# Ranking minibinder variants against YraA

The target is the putative cysteine protease YraA from Pseudomonadota.

Target sequence: MAQRVMILATDGFEQSELTGPKERLEQAGYETVVVSPQDGEIRGWNGGDWGDKVKVDLPLDEAEAGEFDAIVMPGGQINPDKLRLEDKAIKLVRDFNASGKPVAAICHAPWLLIEADIVRGKTATSWPSVRKDLENAGANVVDKEAAVDGNIITSRNPDDIPAFSQAIITALEKVRASEPA

Starting binder: MKKYKLTPEQQEVFDYEEKKLKDYVERQYKEGLISEETYEKDRKMWSSQFSNLGFLSEEEIDFLFDTRKEEFKNQ

Predicted structure:
Amino acid sequence: MAQRVMILATDGFEQSELTGPKERLEQAGYETVVVSPQDGEIRGWNGGDWGDKVKVDLPLDEAEAGEFDAIVMPGGQINPDKLRLEDKAIKLVRDFNASGKPVAAICHAPWLLIEADIVRGKTATSWPSVRKDLENAGANVVDKEAAVDGNIITSRNPDDIPAFSQAIITALEKVRASEPA
Amino acid sequence: MKKYKLTPEQQEVFDYEEKKLKDYVERQYKEGLISEETYEKDRKMWSSQFSNLGFLSEEEIDFLFDTRKEEFKNQ
């Protein structure tokens, strides 16, 4: 049975940070489900202007961590800045973390990990402005294309998308190997 | 393309946010916590980030301002 990956996003997501990991995960055989508080479609941010739209597959209010094997959060400044105010979004991040499932955030998206209070003592990275926020939240901030600490996977910017996506795939392979027969 | 013009109060808050970012990244580089390559990318990225605010809608600018104004007031 194919593993299912939640992609949590709203308007203002960094275009490539949603589409890149989504394409790579699907190529690796995983089902991706775009979850958002927005109905219908969400619109990306691309190169300093609005980009393409992505269909919302499942409303945030209907999403439960137990139905998924990982959560992936693309960046963009507006996207996670809005999502960190959504109680249900933060609850999902906490639920995925508590279950030991992969929790992956790139660029500004580690704001969601900070709001969920799951980075204290963890090695993590992010977009430059978020590195200080990670430090203040008690994380060990590093300069890496992918920082992996247990189930928490973080990356800095679009150049890191290949490493980010591979770290998620590697983590999903471990989850599949640990499933009961 | 029409750009939203920031109010003086919005400009002050976003100028404060930009200065915080610059000061933090400069410190990290001086202390050897980020590579030169990362530092140069960071400088290019934050310059673009703040110069493009005017392409956001008034609602999105208001959101960014409202979520940041309390820290500015308390500095």

All structures and binding effects described here are computed predictions, not experimental measurements.

## D42F and L56I

The first candidate combined D42F and L56I in the binder's second helix, and predicted affinity was lower than for the starting design, which remained the reference. Binder Asp42 had rested against target Pro128 and formed a salt bridge with target Arg131, while binder Leu56 lay against target Trp45 and Ile78.

The mutant could not be placed reliably on the target, so its contacts are unknown. Phenylalanine cannot form a salt bridge, and β-branched isoleucine suits a helix less well than leucine. Either could have contributed.

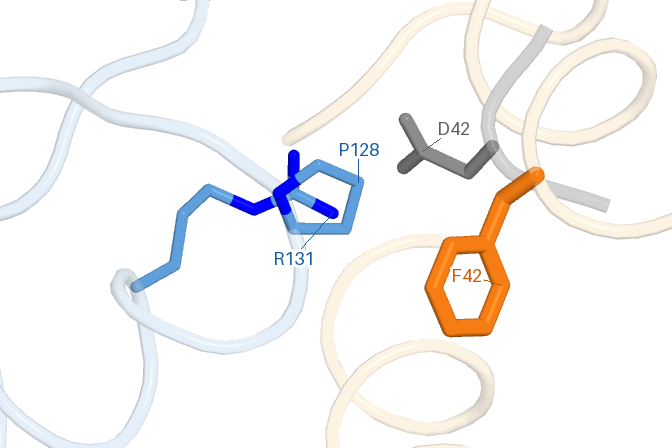
D42F overlaid on the reference pose, with the old side chain in gray, the new one in orange, and target Pro128 and Arg131 in blue. Only one of the repeated predictions is pictured each time, with dashes for its possible hydrogen bonds; the description keeps to bonds found in a majority of the models.

## I34M and D42E

Pairing I34M with D42E gave a large predicted loss. In the reference, binder loop residue Ile34 touched target Asp143, and binder Asp42 paired with target Arg131. No dependable binding mode emerged for the candidate. Glutamate keeps the negative charge but adds a methylene, which may have spoiled the geometry of the ion pair. The more flexible methionine could equally have been responsible.

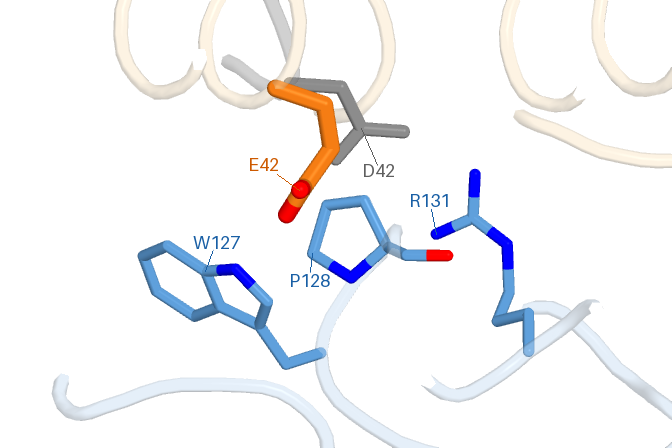
D42E superimposed on the reference pose, beside target Trp127, Pro128 and Arg131.

## M45L

M45L, in helix 2, was predicted to be tolerated, ranking about level with the reference. Binder Met45 reached both Trp127 and Asn157 of the target, whereas leucine kept only the tryptophan contact. This suggests that covering the aromatic ring was the more important job, and that either hydrophobic side chain could do it. Methionine was retained.

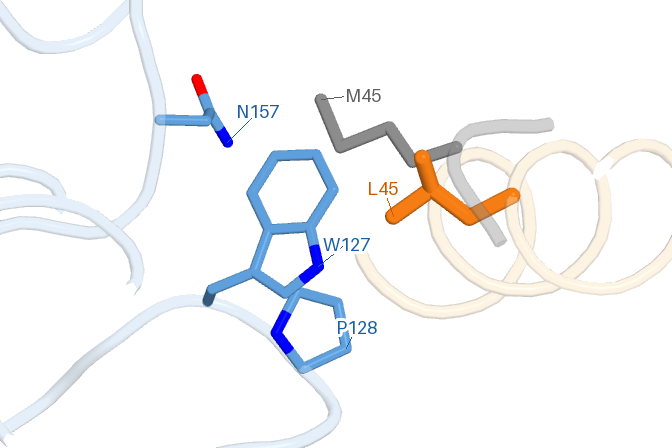
M45L with target Trp127, Pro128 and Asn157.

## W46I

W46I was predicted to stabilize the complex, and this candidate became the reference. Despite its size, binder Trp46 in helix 2 had made no consistent contact with the target. Isoleucine settled against target Pro128, whose ring offers a small nonpolar surface.

Contacts also appeared farther along the helix: binder Gln49 packed against target Gln77, binder Asn52 hydrogen-bonded to the backbone of target Gly47, and binder Phe55 met target Trp45. A compact hydrophobic residue may have let the whole helix seat better.

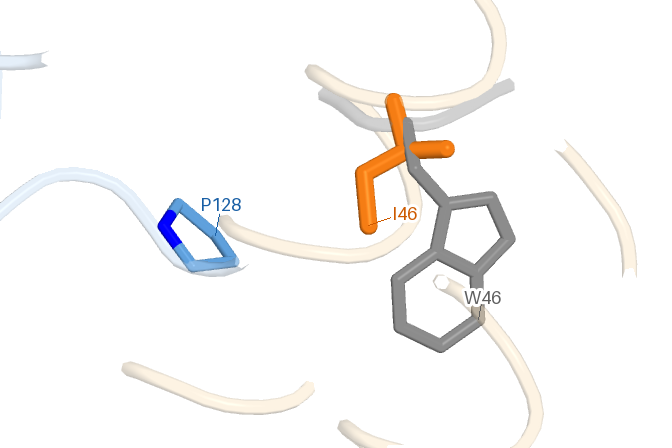
W46I next to target Pro128.

## L64H

Predicted affinity fell sharply with L64H in helix 3. Binder Leu64 had been tucked against target Gln77 and Ile78, and the histidine variant had no well-defined position on the target. A flat, polar imidazole is probably a poor substitute for leucine against the aliphatic side chain of target Ile78.

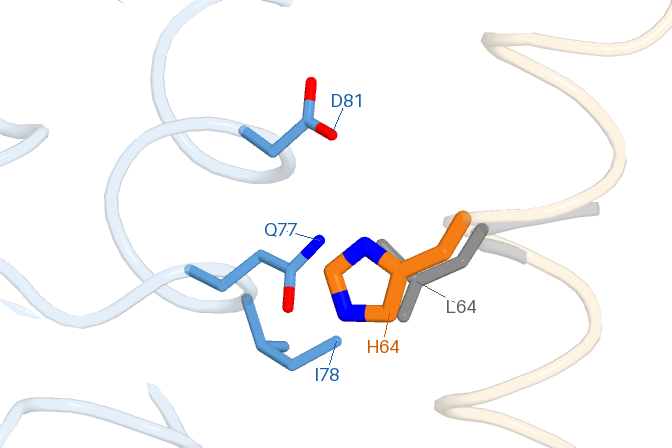
L64H laid over the reference pose, with target Gln77, Ile78 and Asp81.

## Y24F and R68Y

Together, Y24F and R68Y were predicted to be severely damaging. Binder Tyr24, in helix 1, had lain along target Arg131 and Lys132 and hydrogen-bonded to the latter's backbone. Binder Arg68, in helix 3, had formed a salt bridge with target Asp81.

The modelled complex was too uncertain to supply new contacts. Each mutation removed a polar group, the hydroxyl in one case and the positive guanidinium in the other, and this candidate could not separate their costs.

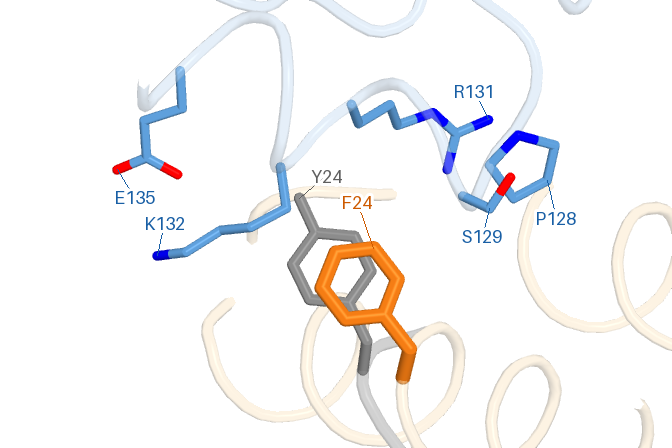
Y24F among target Pro128, Ser129, Arg131, Lys132 and Glu135.

## D42N and Q49L

The helix 2 mutations D42N and Q49L were expected to reduce affinity greatly. In the reference, binder Asp42 paired with target Arg131, and binder Gln49 both touched and hydrogen-bonded to target Gln77. Asparagine preserves aspartate's shape without its charge, while leucine's side chain cannot hydrogen-bond. Losing either polar interaction might explain the result, but there was no trustworthy pose in which to check.

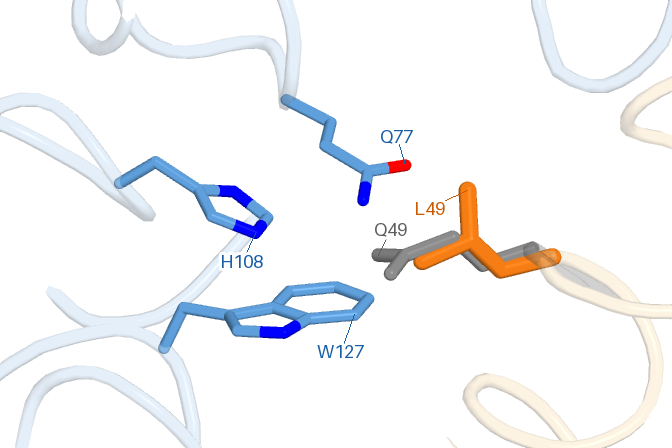
Q49L superimposed on the reference pose, near target Gln77, His108 and Trp127.

## S57E

S57E brought a predicted gain and was carried forward alongside W46I. Binder Ser57, in the loop between helices 2 and 3, had only grazed target Trp50. The longer, negatively charged glutamate reached target Arg43 and formed a salt bridge. That new ion pair apparently outweighed the loss of the hydrogen bond between binder Gln49 and target Gln77.

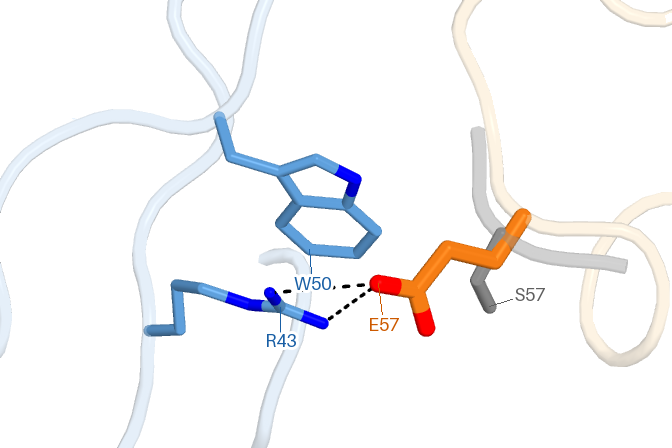
S57E with target Arg43 and Trp50.

## L53A

Against the updated reference, L53A was predicted to destabilize the complex substantially. Binder Leu53, in helix 2, made only marginal contact with target Gln77, and alanine made no lasting contact, so the local change explains little.

The clearer losses were elsewhere. Binder Tyr24 lost its packing against target Arg131 and its hydrogen bond to target Glu135, and binder Phe63 parted from target Leu85. In this sequence, the leucine may have helped position the helices.

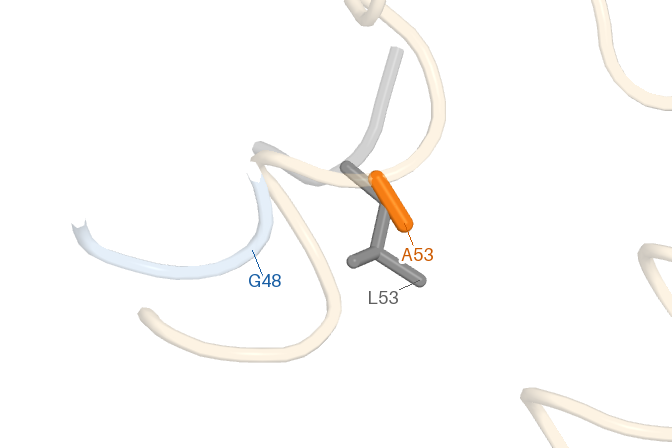
L53A near target Gly48, with the reference binder overlaid on the new pose.

## D42W

On its own, D42W produced a large predicted loss. Aspartate's contacts with target Pro128 and Arg131 gave way to tryptophan packing against target Trp127 and Asn157, and the binder adopted a different pose. The added nonpolar surface evidently did not compensate.

All four candidates that replaced binder Asp42 ranked lower, although only this one isolated the position. The pattern is consistent with a need for a short, negatively charged side chain opposite target Arg131.

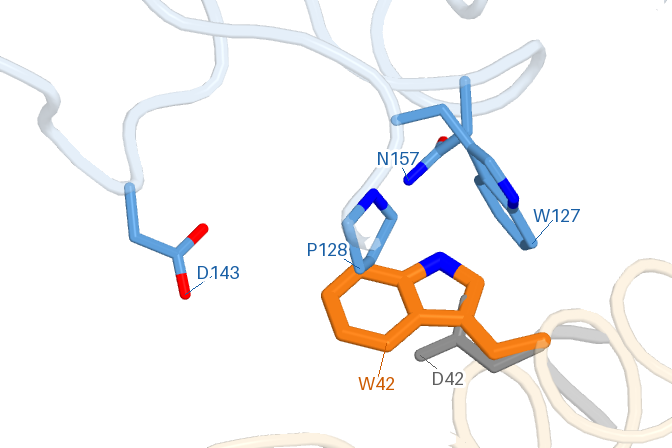
D42W with target Trp127, Pro128, Asp143 and Asn157, showing the reference binder laid over the new pose.

## R68T

Predicted affinity was much lower with R68T. The salt bridge from binder Arg68 to target Asp81 vanished, and the short, neutral threonine found no stable partner. Binder Tyr24 also lost its contacts with target Arg131 and Glu135.

Binder Gln49 traded packing for a hydrogen bond at target Gln77, and binder Asn52 gained packing against target Gly47, but these did not rescue the candidate. Position 68 seems to need arginine's reach and charge, which would also fit the earlier pair containing R68Y.

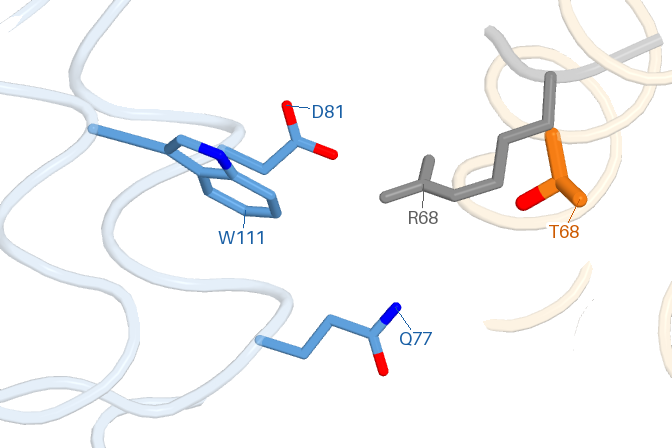
R68T with target Gln77, Asp81 and Trp111.

## L21I and E60N

The combination of L21I and E60N was predicted to be advantageous and became the reference. In helix 1, binder Ile21 kept leucine's contact with target Ser129 but gave up target Pro128. In helix 3, binder Asn60 stayed against target Ile78, left target Trp50, and replaced the salt bridge to target Lys82 with a hydrogen bond.

Other binder residues took up the vacated surfaces. Met45 reached target Pro128, while Glu57 packed against target Trp50 and Phe55 made a backbone hydrogen bond to it. A hydrogen bond from binder Thr38 to target Arg156 was lost. The benefit may have come from this repacking, and neither mutation can be credited alone.

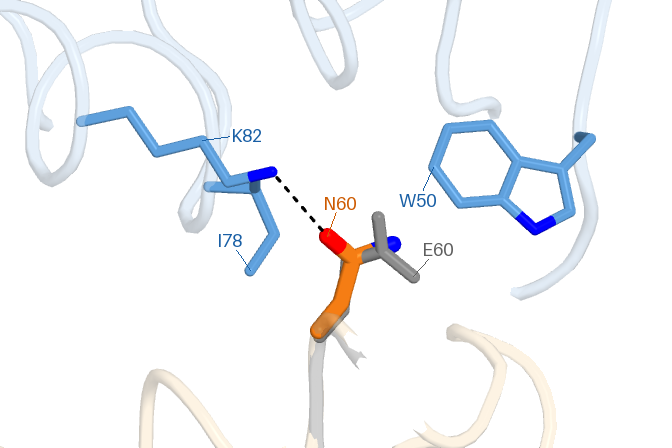
E60N beside target Trp50, Ile78 and Lys82.

## R27E and I46D

A large predicted loss followed from R27E with I46D. Binder Arg27, in helix 1, had sat near the similarly charged target Lys132, and glutamate removed that repulsion without forming a steady contact. Binder Asp46 lost isoleucine's packing against target Pro128 and merely brushed target Trp127.

Some contacts appeared elsewhere, but binder Gln49, Asn52 and Phe55 lost interactions with target Trp127, Gly47 and Trp45, respectively. Placing a carboxylate against a nonpolar patch is a plausible cause, though R27E may have contributed.

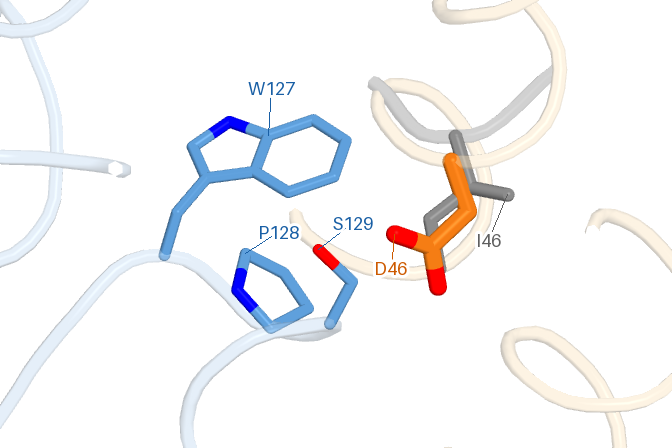
I46D with target Trp127, Pro128 and Ser129.

## L53A in the Ile21/Asn60 background

Repeated in the reference that now carried L21I and E60N, L53A was predicted to be roughly neutral and was not kept. Alanine again gave up the faint contact with target Gln77, but the only other loss was between binder Leu56 and target Ile78. Binder Tyr24 held its contacts this time. The cost of shortening Leu53 therefore appears to depend on the surrounding sequence, although variability in the predictions could also play a part.

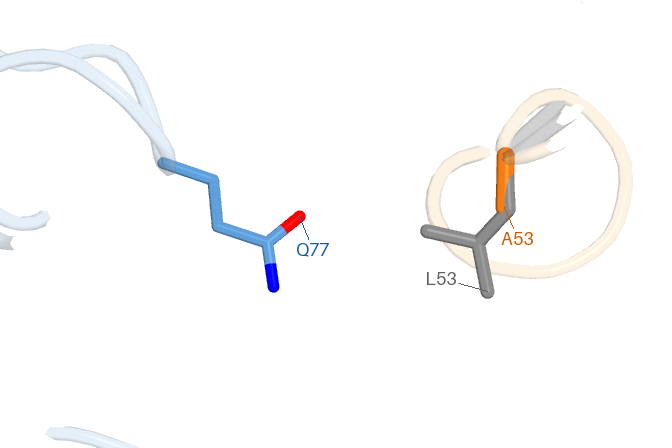
L53A next to target Gln77.

## F63N

F63N was expected to reduce affinity sharply, and the reference stood. Binder Phe63, in helix 3, had spanned target Asp81, Lys82 and Leu85, whereas asparagine held none of them. Neighboring binder Leu64 also lost contact with target Ile78. Binder Arg68 no longer sat close to the positive target Arg84, but that relief was apparently minor beside the loss of a broad hydrophobic contact.

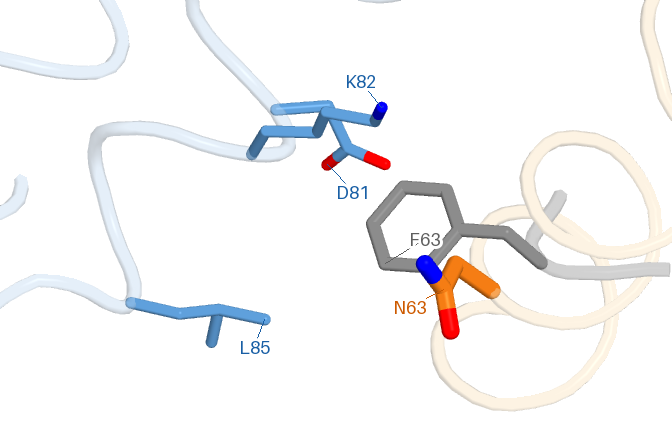
F63N facing target Asp81, Lys82 and Leu85.

## The design with L21I, W46I, S57E and E60N

The best design overall carried L21I, W46I, S57E and E60N. Its predicted affinity was much higher than that of the starting binder, and its interface was modelled with confidence.

Final sequence: MKKYKLTPEQQEVFDYEEKKIKDYVERQYKEGLISEETYEKDRKMISSQFSNLGFLEEENIDFLFDTRKEEFKNQ

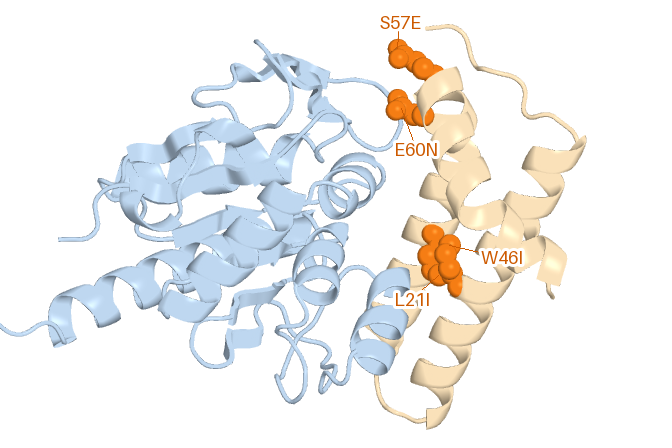
The whole final complex, with the target in pale blue, the binder in pale orange, and the side chains that differ from the start as orange spheres.

## What YraA wants from a binder

The predictions favor charged binder residues that meet specific partners: a short acid at position 42 for target Arg131, glutamate at 57 for target Arg43, and arginine at 68 for target Asp81. Not every salt bridge was needed, since neutral Asn60 served well opposite target Lys82 when introduced with Ile21.

They also favor hydrophobic cover on two target patches. At target Trp127 and Pro128, that means methionine or leucine at binder position 45 and a compact isoleucine at 46. Along target Ile78 to Leu85, it means leucine at binder position 64 and phenylalanine at 63. Binder Tyr24, Gln49 and Leu56 look worth preserving, although each was changed only alongside another mutation.

The models disfavor polar or charged replacements on those hydrophobic patches, tryptophan at binder position 42 or 46, and a short neutral residue at 68. Trimming a residue that scarcely meets the target, such as binder Leu53, is best checked in each new sequence background.